This site on a Sphingomonadales transporter posed a problem of mixed chemistry. Its strands placed hydrophobic and aromatic side chains among acids and bases, with polar loops at the edges, so a binder had to cover nonpolar surface while accommodating both kinds of charge. The starting design was a helical minibinder of 64 residues. All structures and outcomes here were computed by a model, and none was tested in the laboratory.

Target sequence: MKRMIAGPLALTVLAVPQAVAAQDYVQIAAGVDYSSGDYGEDVDTDFLAIPVTAKVQSGDFNIRVTIPYLDVTGPADVIPGDGGVRGNNNAAEISSRSGLGDVIVAATYSLGVSDSTFFDVTGKVKLPTASTEKALGTGTTDITLQGELLQVFGNVSAAVRGGRRFNGSSDEFALQDVWLAGAGAYAVLGDTTVGLDYDWRDGSLPTAPNRSEVTGSLTQKLSDALRLQGYAYTGLADGSPDIGGGAQILYRFGQ

Starting binder: MTDADFKKFAKEYKEYAASKGLSSYAASNLDYLYEALARFKGLDPNDPELRRAFGRYWYRQFRA

Structure prediction before any mutation:
């Protein structure tokens, strides 16, 4: 679920840097994310997500809440996010399901290591708000702790990140804790920021394939209050979608 | 110097640069932007406390 549905979330909170007013503010972002992949099966699963994110920035601290709406078309044993696959042919004929996804709450504190080097500490909680009966979630809570170091070289910057996610388990899904790692490079070109990100994660079950994705992105600042973002990604491992992409509108109140 | 001051300076400098036909992409470089803003405001670009304050301001803008 996180990578397939969290694509907009990951890009909203972690993936594409953008010019940000450095005063306290509230931001609302809304977007679409579409991905498709077979995940090692014979039939593609298509994920559509419509996330809405509210962010409050206060000094070096921010908190974000993301509420996604999901529309999934494919075998019912392919569950959004990290819930794994239930190989039940009786459910394989159900083709389309939609509803509320798992709500994500995230908080970040930023540290200036030097005048050009910065470190972010992030905590996330995934709440099990998605319907398990519709196979839209695993019914479990996840907690993630992540660090990210960013170095600026003029108009270009590079980041490395690492973290651990503690997956909740249930009778249906005996999920394991996973490591996260990634890197990014970003360039600011006037009011345009372009980014390239690599993200890797362990499979959520001992036998599940790893997830590995490359994302390209573009963020356009249209005003102090308004930004548009577009992105596309491709999976490099069986645990990831084959292809996906999305777009967001980001609006800051009081700008 | 506050973040609001730096934001105002950056906006004023961008308008000035546009009025002179200067490239907007020079303002994308952190070090060049800092030096330009400091000189535009009549401040010492070699002041380490000023440079550090600007770096923190920029980073808060850079991250979503």

Each round made replacements in the template, the best design up to that point, and was judged against it.

The first round combined Lys14Arg in helix 1, Arg60Gln in helix 4 and Arg63Lys in the C-terminal loop. All three original residues formed salt bridges with the target: Lys14 with Asp191, Arg60 with Asp60, and Arg63 with Asp120 and Glu148. The variant was predicted to bind worse and was dropped. The model could not place it reliably. Removing one charge and reshaping two others may have disturbed those pairings, but no single replacement could be blamed.

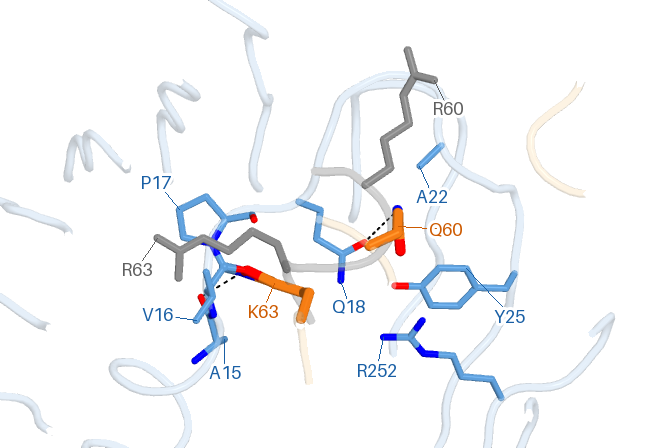
Arg63Lys and Arg60Gln near target Gln18, Tyr25 and Arg252, with old side chains in gray, new ones in orange and target residues in blue. Throughout, dashed lines are the polar contacts of just the one model drawn; the description keeps to bonds found in a majority of the models.

Round 2 made Arg56Met in helix 4, where the arginine paired with target Asp60. This design was superior by the score and became the template. Methionine lay against target Asp60, Ser110, Leu111, Gly112 and Phe118. Elsewhere, the backbone of binder Arg63 gained a hydrogen bond to target Lys55, while binder Ser28 lost one to target Val188. A flexible nonpolar chain probably suited this partly hydrophobic patch better than a charged one.

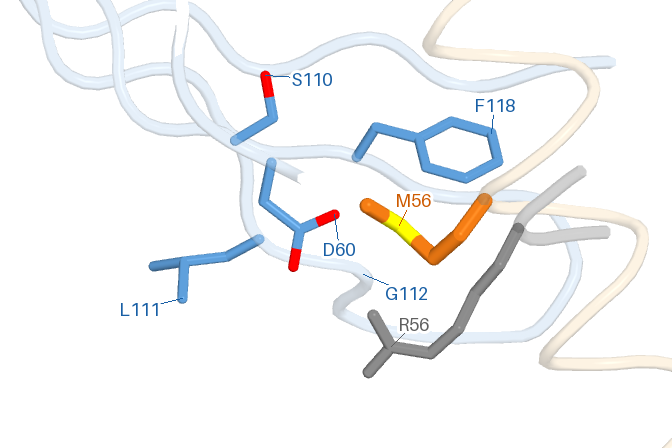
Arg56Met with target Asp60, Ser110, Leu111, Gly112 and Phe118.

Tyr25Ile in helix 2 and Ala64Leu at the C-terminus came next. Tyr25 only grazed target Asn155, and Ala64 hydrogen-bonded through its backbone to target Gln27 and Lys55. The pair was predicted to bind far better, and both were carried forward. Ile25 settled against Asn155, while Leu64 kept the backbone bonds and reached target Thr219 and Leu250. Binder Ser28 recovered its bond to target Val188, and binder Tyr34 engaged target Asp115. Leucine plausibly covered surface that alanine was too short to reach, though the credit could not be divided.

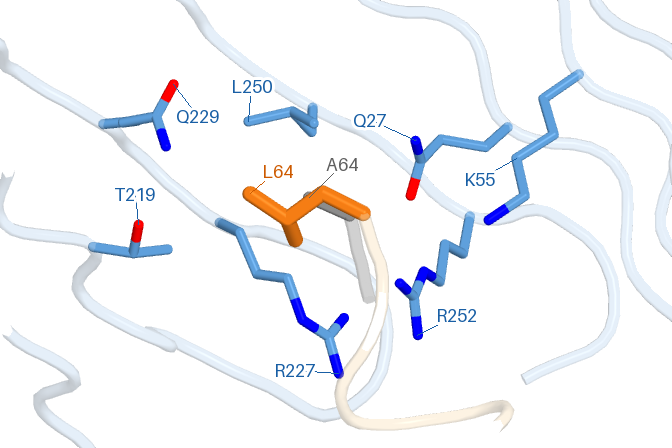
Ala64Leu with target Gln27, Lys55, Thr219 and Leu250.

Round 4 tried Phe62Leu in helix 4 with Leu64Lys. Phe62 rested on target Leu150, Tyr186 and Val188, and Leu64 on target Thr219 and Leu250. By the model, this variant was far less likely to bind, so the template stood. No dependable complex emerged. Losing the aromatic ring could have left a gap, and lysine would have put a positive charge on a largely nonpolar spot near target Lys55. Either could have been responsible.

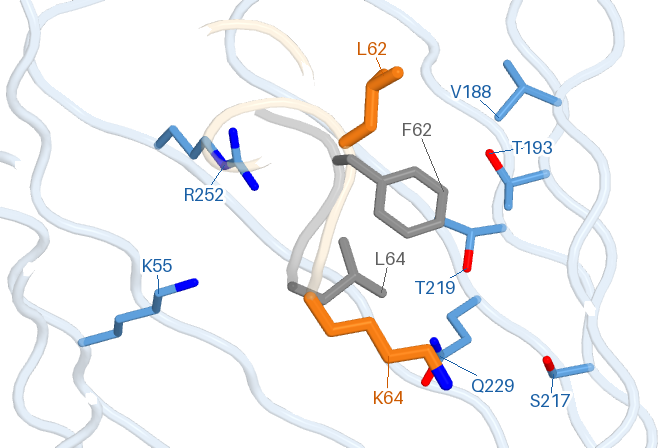
Leu64Lys and Phe62Leu near target Lys55, Val188, Thr219 and Arg252.

In round 5, Ser24Thr and Ile25Glu in helix 2 accompanied Gly55Ala in helix 4. On the target, Ser24 brushed Leu189 and Gly190, Ile25 leaned on Asn155, and Gly55 just reached Phe118. The combination was computed to be highly unfavorable and was discarded. Thr24 found no lasting partner, Glu25 only skimmed target Gly190, and Ala55 pressed against target Asp115 and Phe118. Binder Lys14, Tyr34 and Phe62 all lost contacts. An acid near target Asp191, or a methyl group where glycine had left room, may have shifted the binder.

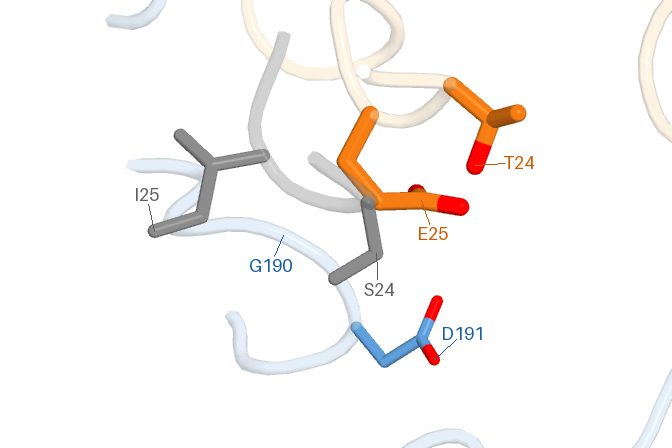
Ile25Glu and Ser24Thr near target Gly190 and Asp191, with the old binder laid onto the new pose.

Round 6 tested Arg60Met alone. The arginine formed a salt bridge with target Asp60, lay along target Gln57 and made a backbone hydrogen bond to target Tyr25. The predicted binding was far worse, and arginine stayed. Met60 touched only target Gln23, and binder Phe62 came away from target Leu150. The exchange that had helped at position 56 thus hurt here, probably because this polar spot called for a charged partner for Asp60.

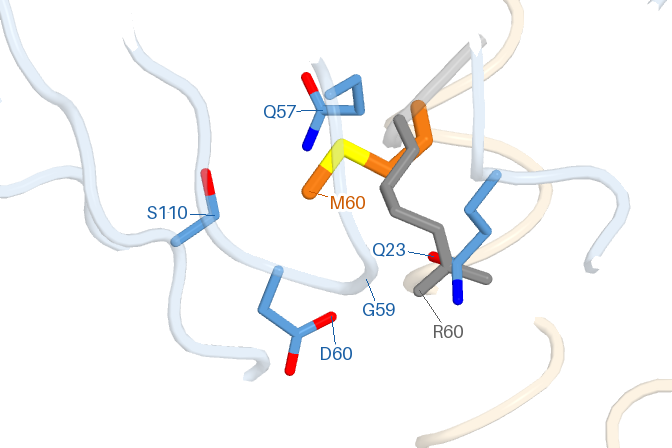
Arg60Met with target Gln23, Gln57, Gly59 and Asp60.

Gln61Glu, in round 7, altered a helix 4 residue whose backbone hydrogen-bonded to target Arg252. The variant was far inferior by the score and was set aside. Glutamate kept that bond but formed no salt bridge, while binder Ser28, Leu30 and Tyr34 lost hydrogen bonds to the target backbone at Val188, Gly154 and Asp115, respectively. In this setting the new charge apparently went unpaired, although the local contacts did not explain the distant losses.

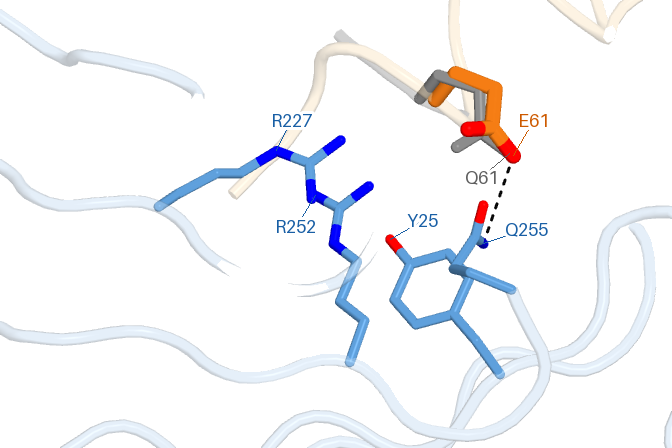
Gln61Glu with target Tyr25, Arg227, Arg252 and Gln255.

Round 8 paired Arg51Leu with Arg52Lys in helix 4. Arg51 lay against target Asp115 and formed a salt bridge with it, and Arg52 hydrogen-bonded to the backbone of target Gly112. The model rated the variant less likely to bind, and neither replacement was kept. Lys52 preserved the hydrogen bond, whereas Leu51 still touched Asp115 but could not balance its charge. The missing salt bridge was the likelier cause.

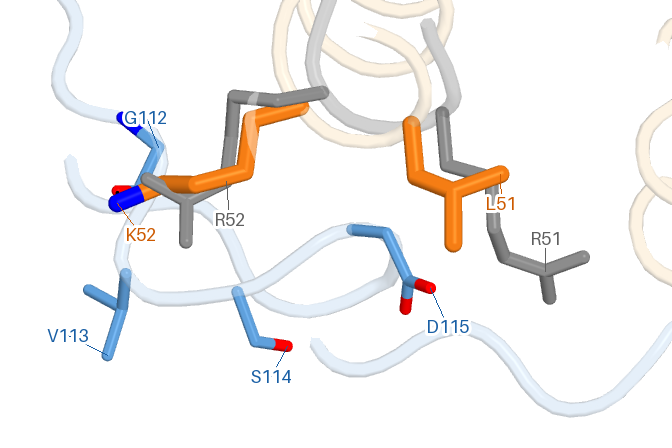
Arg52Lys and Arg51Leu beside target Gly112, Val113, Ser114 and Asp115.

Ile25Met, Asn29Leu and Gln61Trp made up round 9. Ile25 contacted target Asn155, Asn29 sat against target Gly154 from the loop after helix 2, and Gln61 had its backbone bond to target Arg252. This design was predicted to bind far worse and was not retained. Its position on the target was too uncertain to read contacts from. A bulky indole may have crowded the target's arginines, but the other replacements could equally have been at fault.

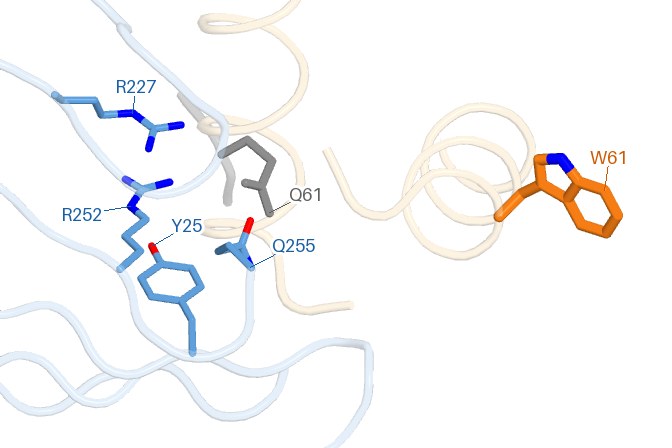
Gln61Trp near target Tyr25, Arg227 and Arg252, with the variant laid onto the earlier design's pose.

Round 10 made Asp3Glu in helix 1, at a residue with no persistent target contact in the template. The replacement was computed to be unfavorable, so aspartate remained. Glutamate found no partner either, and the contacts offered no explanation.

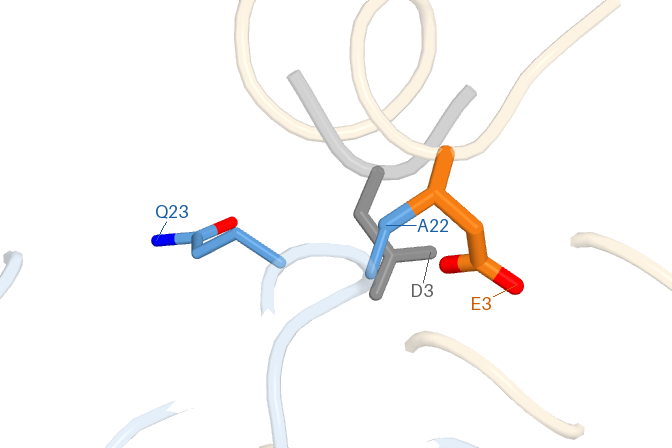
Asp3Glu near target Ala22 and Gln23.

Round 11 brought together Asn29Gln, Leu30Met in helix 3 and Tyr59Ile in helix 4. Asn29 touched target Gly154, and Leu30 rested on target Val152 with a backbone bond to Gly154. Tyr59 spanned target Ser110, Phe118, Asp120 and Leu150 and hydrogen-bonded to Asp120. The result was far inferior by the score, leaving the template unchanged. The model found no convincing arrangement. Isoleucine offered neither tyrosine's flat ring nor its hydroxyl, which made it the leading suspect, though it was not tested alone.

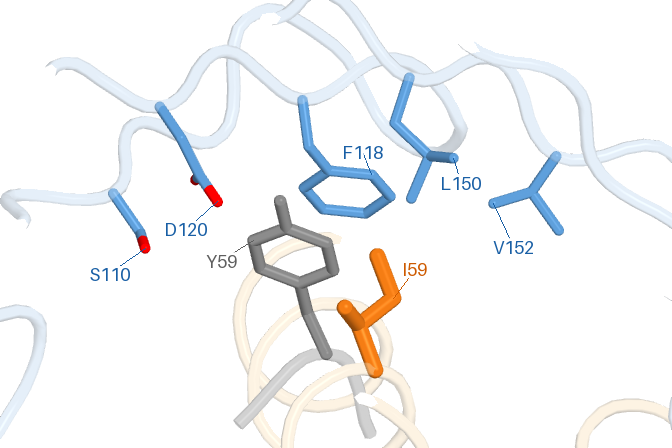
Tyr59Ile with target Ser110, Phe118, Asp120, Leu150 and Val152.

In round 12, Leu30Pro and Leu37Val in helix 3 were joined by Gln61Glu. Leu30 contacted target Val152 and Gly154, Leu37 had no regular target partner, and Gln61 bonded through its backbone to target Arg252. This design was predicted to bind better and became the template. Glu61 kept its backbone bond and now formed salt bridges with target Arg227 and Arg252. Pro30 stayed on Val152 but lost the bond to Gly154, and Val37 remained off the interface. Binder Lys7 gained a hydrogen bond to target Gln255, and binder Arg51 gained bonds to target Asp115 and Ser116, while binder Lys14 and Tyr34 lost contacts. Since Gln61Glu alone had been unfavorable, the helix 3 replacements may have adjusted the fit so that the acid could pair.

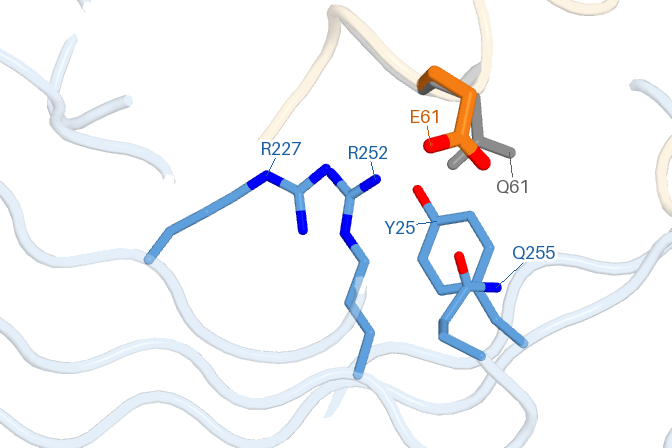
Gln61Glu with target Tyr25, Arg227, Arg252 and Gln255.

Round 13 tested Phe62Asn, at a ring that now lay against target Met1, Tyr186 and Val188. The variant was less likely to bind, by the model, and phenylalanine was kept. Asn62 made no sustained contact. Binder Arg51 lost its hydrogen bonds, and binder Arg52 traded a salt bridge with target Asp115 for bonds to the backbone of target Gly112 and Val113. A small polar amide presumably left the hydrophobic patch uncovered.

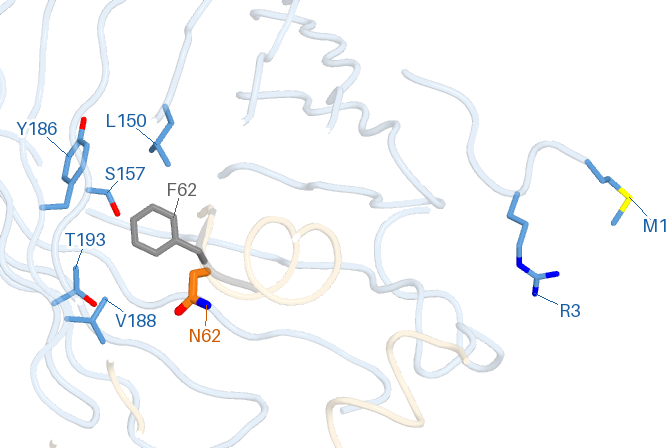
Phe62Asn with target Met1, Leu150, Tyr186 and Val188.

Round 14 combined Phe62Asn with Thr2Ser in the N-terminal loop and Ser24Ala. Phe62 covered the same patch, while Thr2 and Ser24 lightly touched target Gln23 and Gly190, respectively. The set was computed to be unfavorable and was dropped. Ser2 and Asn62 held no contacts, and Ala24 still grazed Gly190. A new salt bridge from binder Lys11 to target Asp224 evidently did not compensate, and the missing ring was again the probable cause.

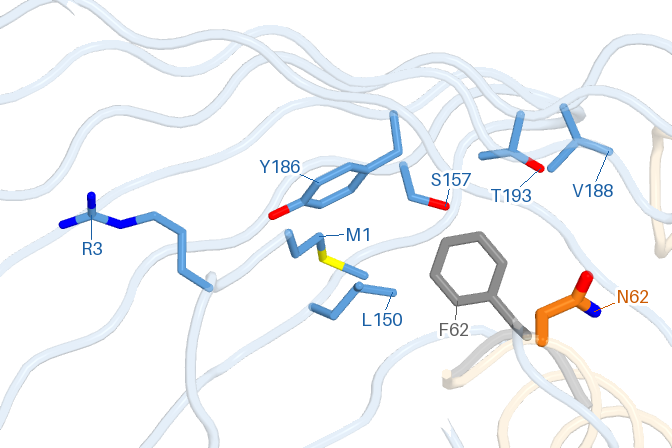
Phe62Asn with target Met1, Tyr186, Val188 and Thr193.

Round 15 made Lys8Ala in helix 1, Ser24Ala, and Tyr32Val in helix 3. Only Ser24 reached the target, faintly, at Gly190. The design was predicted to bind far worse and was discarded. The new residues added no contacts, but binder Lys7, Ser28 and Arg51 lost some, and binder Lys14 came close to the like charge of target Lys221. The harm may have been indirect, arising within the binder's own fold.

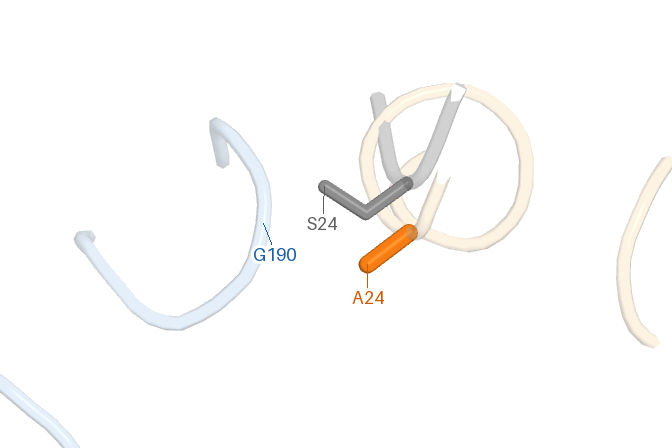
Ser24Ala beside target Gly190.

Round 16 isolated Ser24Ala, removing the hydroxyl from the residue that skirted target Gly190. It was about level by the score, and the template was retained. Ala24 had no consistent contact, suggesting that the serine contributed little and was not by itself behind the previous round's decline.

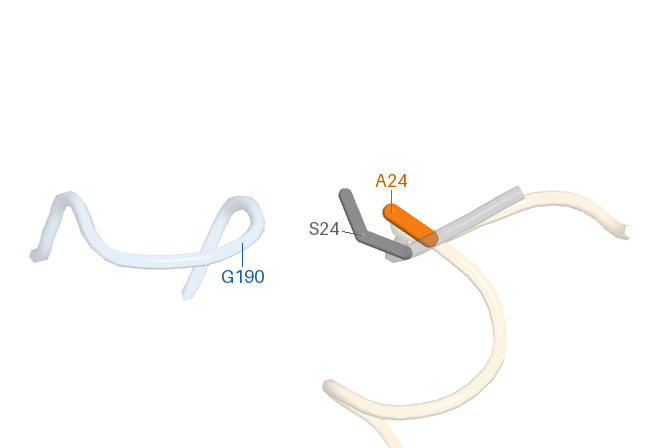
Ser24Ala with target Gly190.

Round 17 tried Asp5Glu and Lys8Ala in helix 1 with Pro48Lys in helix 4, all at residues without a stable target contact. Predicted binding was essentially unchanged, and none was adopted. The new side chains also stayed clear of the target, although binder Lys11 paired with target Asp224 and the backbone of binder Leu64 bonded to target Arg64. The apparent tolerance of Lys8Ala left Tyr32Val as the main, unconfirmed suspect in round 15.

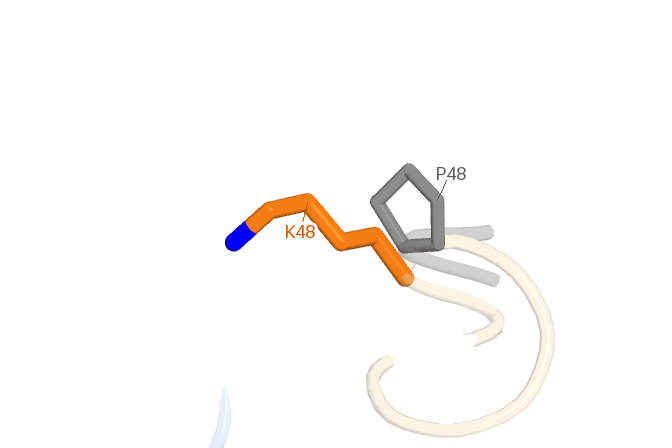
Pro48Lys, with no target residue close enough to be drawn.

The best design overall was the template from round 12, carrying Tyr25Ile, Leu30Pro, Leu37Val, Arg56Met, Gln61Glu and Ala64Leu. It was predicted to bind far better than the start, and the model was confident in its interface.

Final binder: MTDADFKKFAKEYKEYAASKGLSSIAASNPDYLYEAVARFKGLDPNDPELRRAFGMYWYREFRL

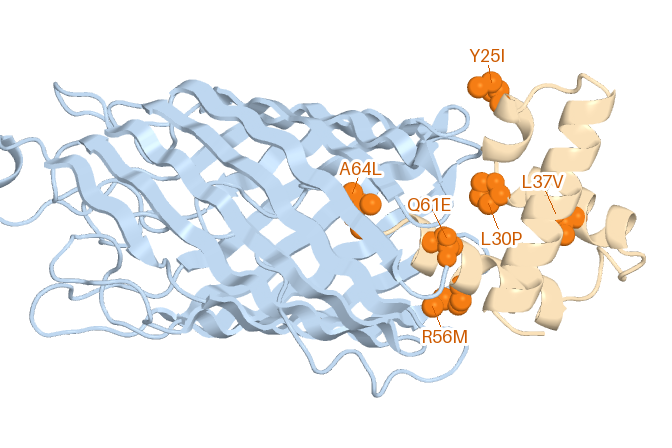
The final complex, with the target in pale blue, the binder in pale orange and side chains that differ from the start as orange spheres.

The predictions favored an interface carried by helix 4 and the C-terminal loop, with nonpolar side chains on the target's hydrophobic patches. Single replacements supported methionine at binder position 56, against target Leu111 and Phe118, and phenylalanine at 62, against target Tyr186 and Val188. Combined replacements pointed less directly to tyrosine at 59, between target Phe118 and Asp120, leucine at 64, on target Leu250, and isoleucine at 25, which ended up on target Leu189.

Around these patches, the model favored charges with partners: binder Arg60 for target Asp60 and, less certainly, binder Arg51 beside target Asp115 and binder Arg63 for target Asp120 and Glu148. Glutamate at 61, facing target Arg227 and Arg252, was favored only in the company of Pro30 and Val37. The predictions argued against putting polar or charged groups at 25, 62 or 64, removing the charge at 51 or 60, and assuming that residues off the interface, such as binder Asp3 and Tyr32, were free to change.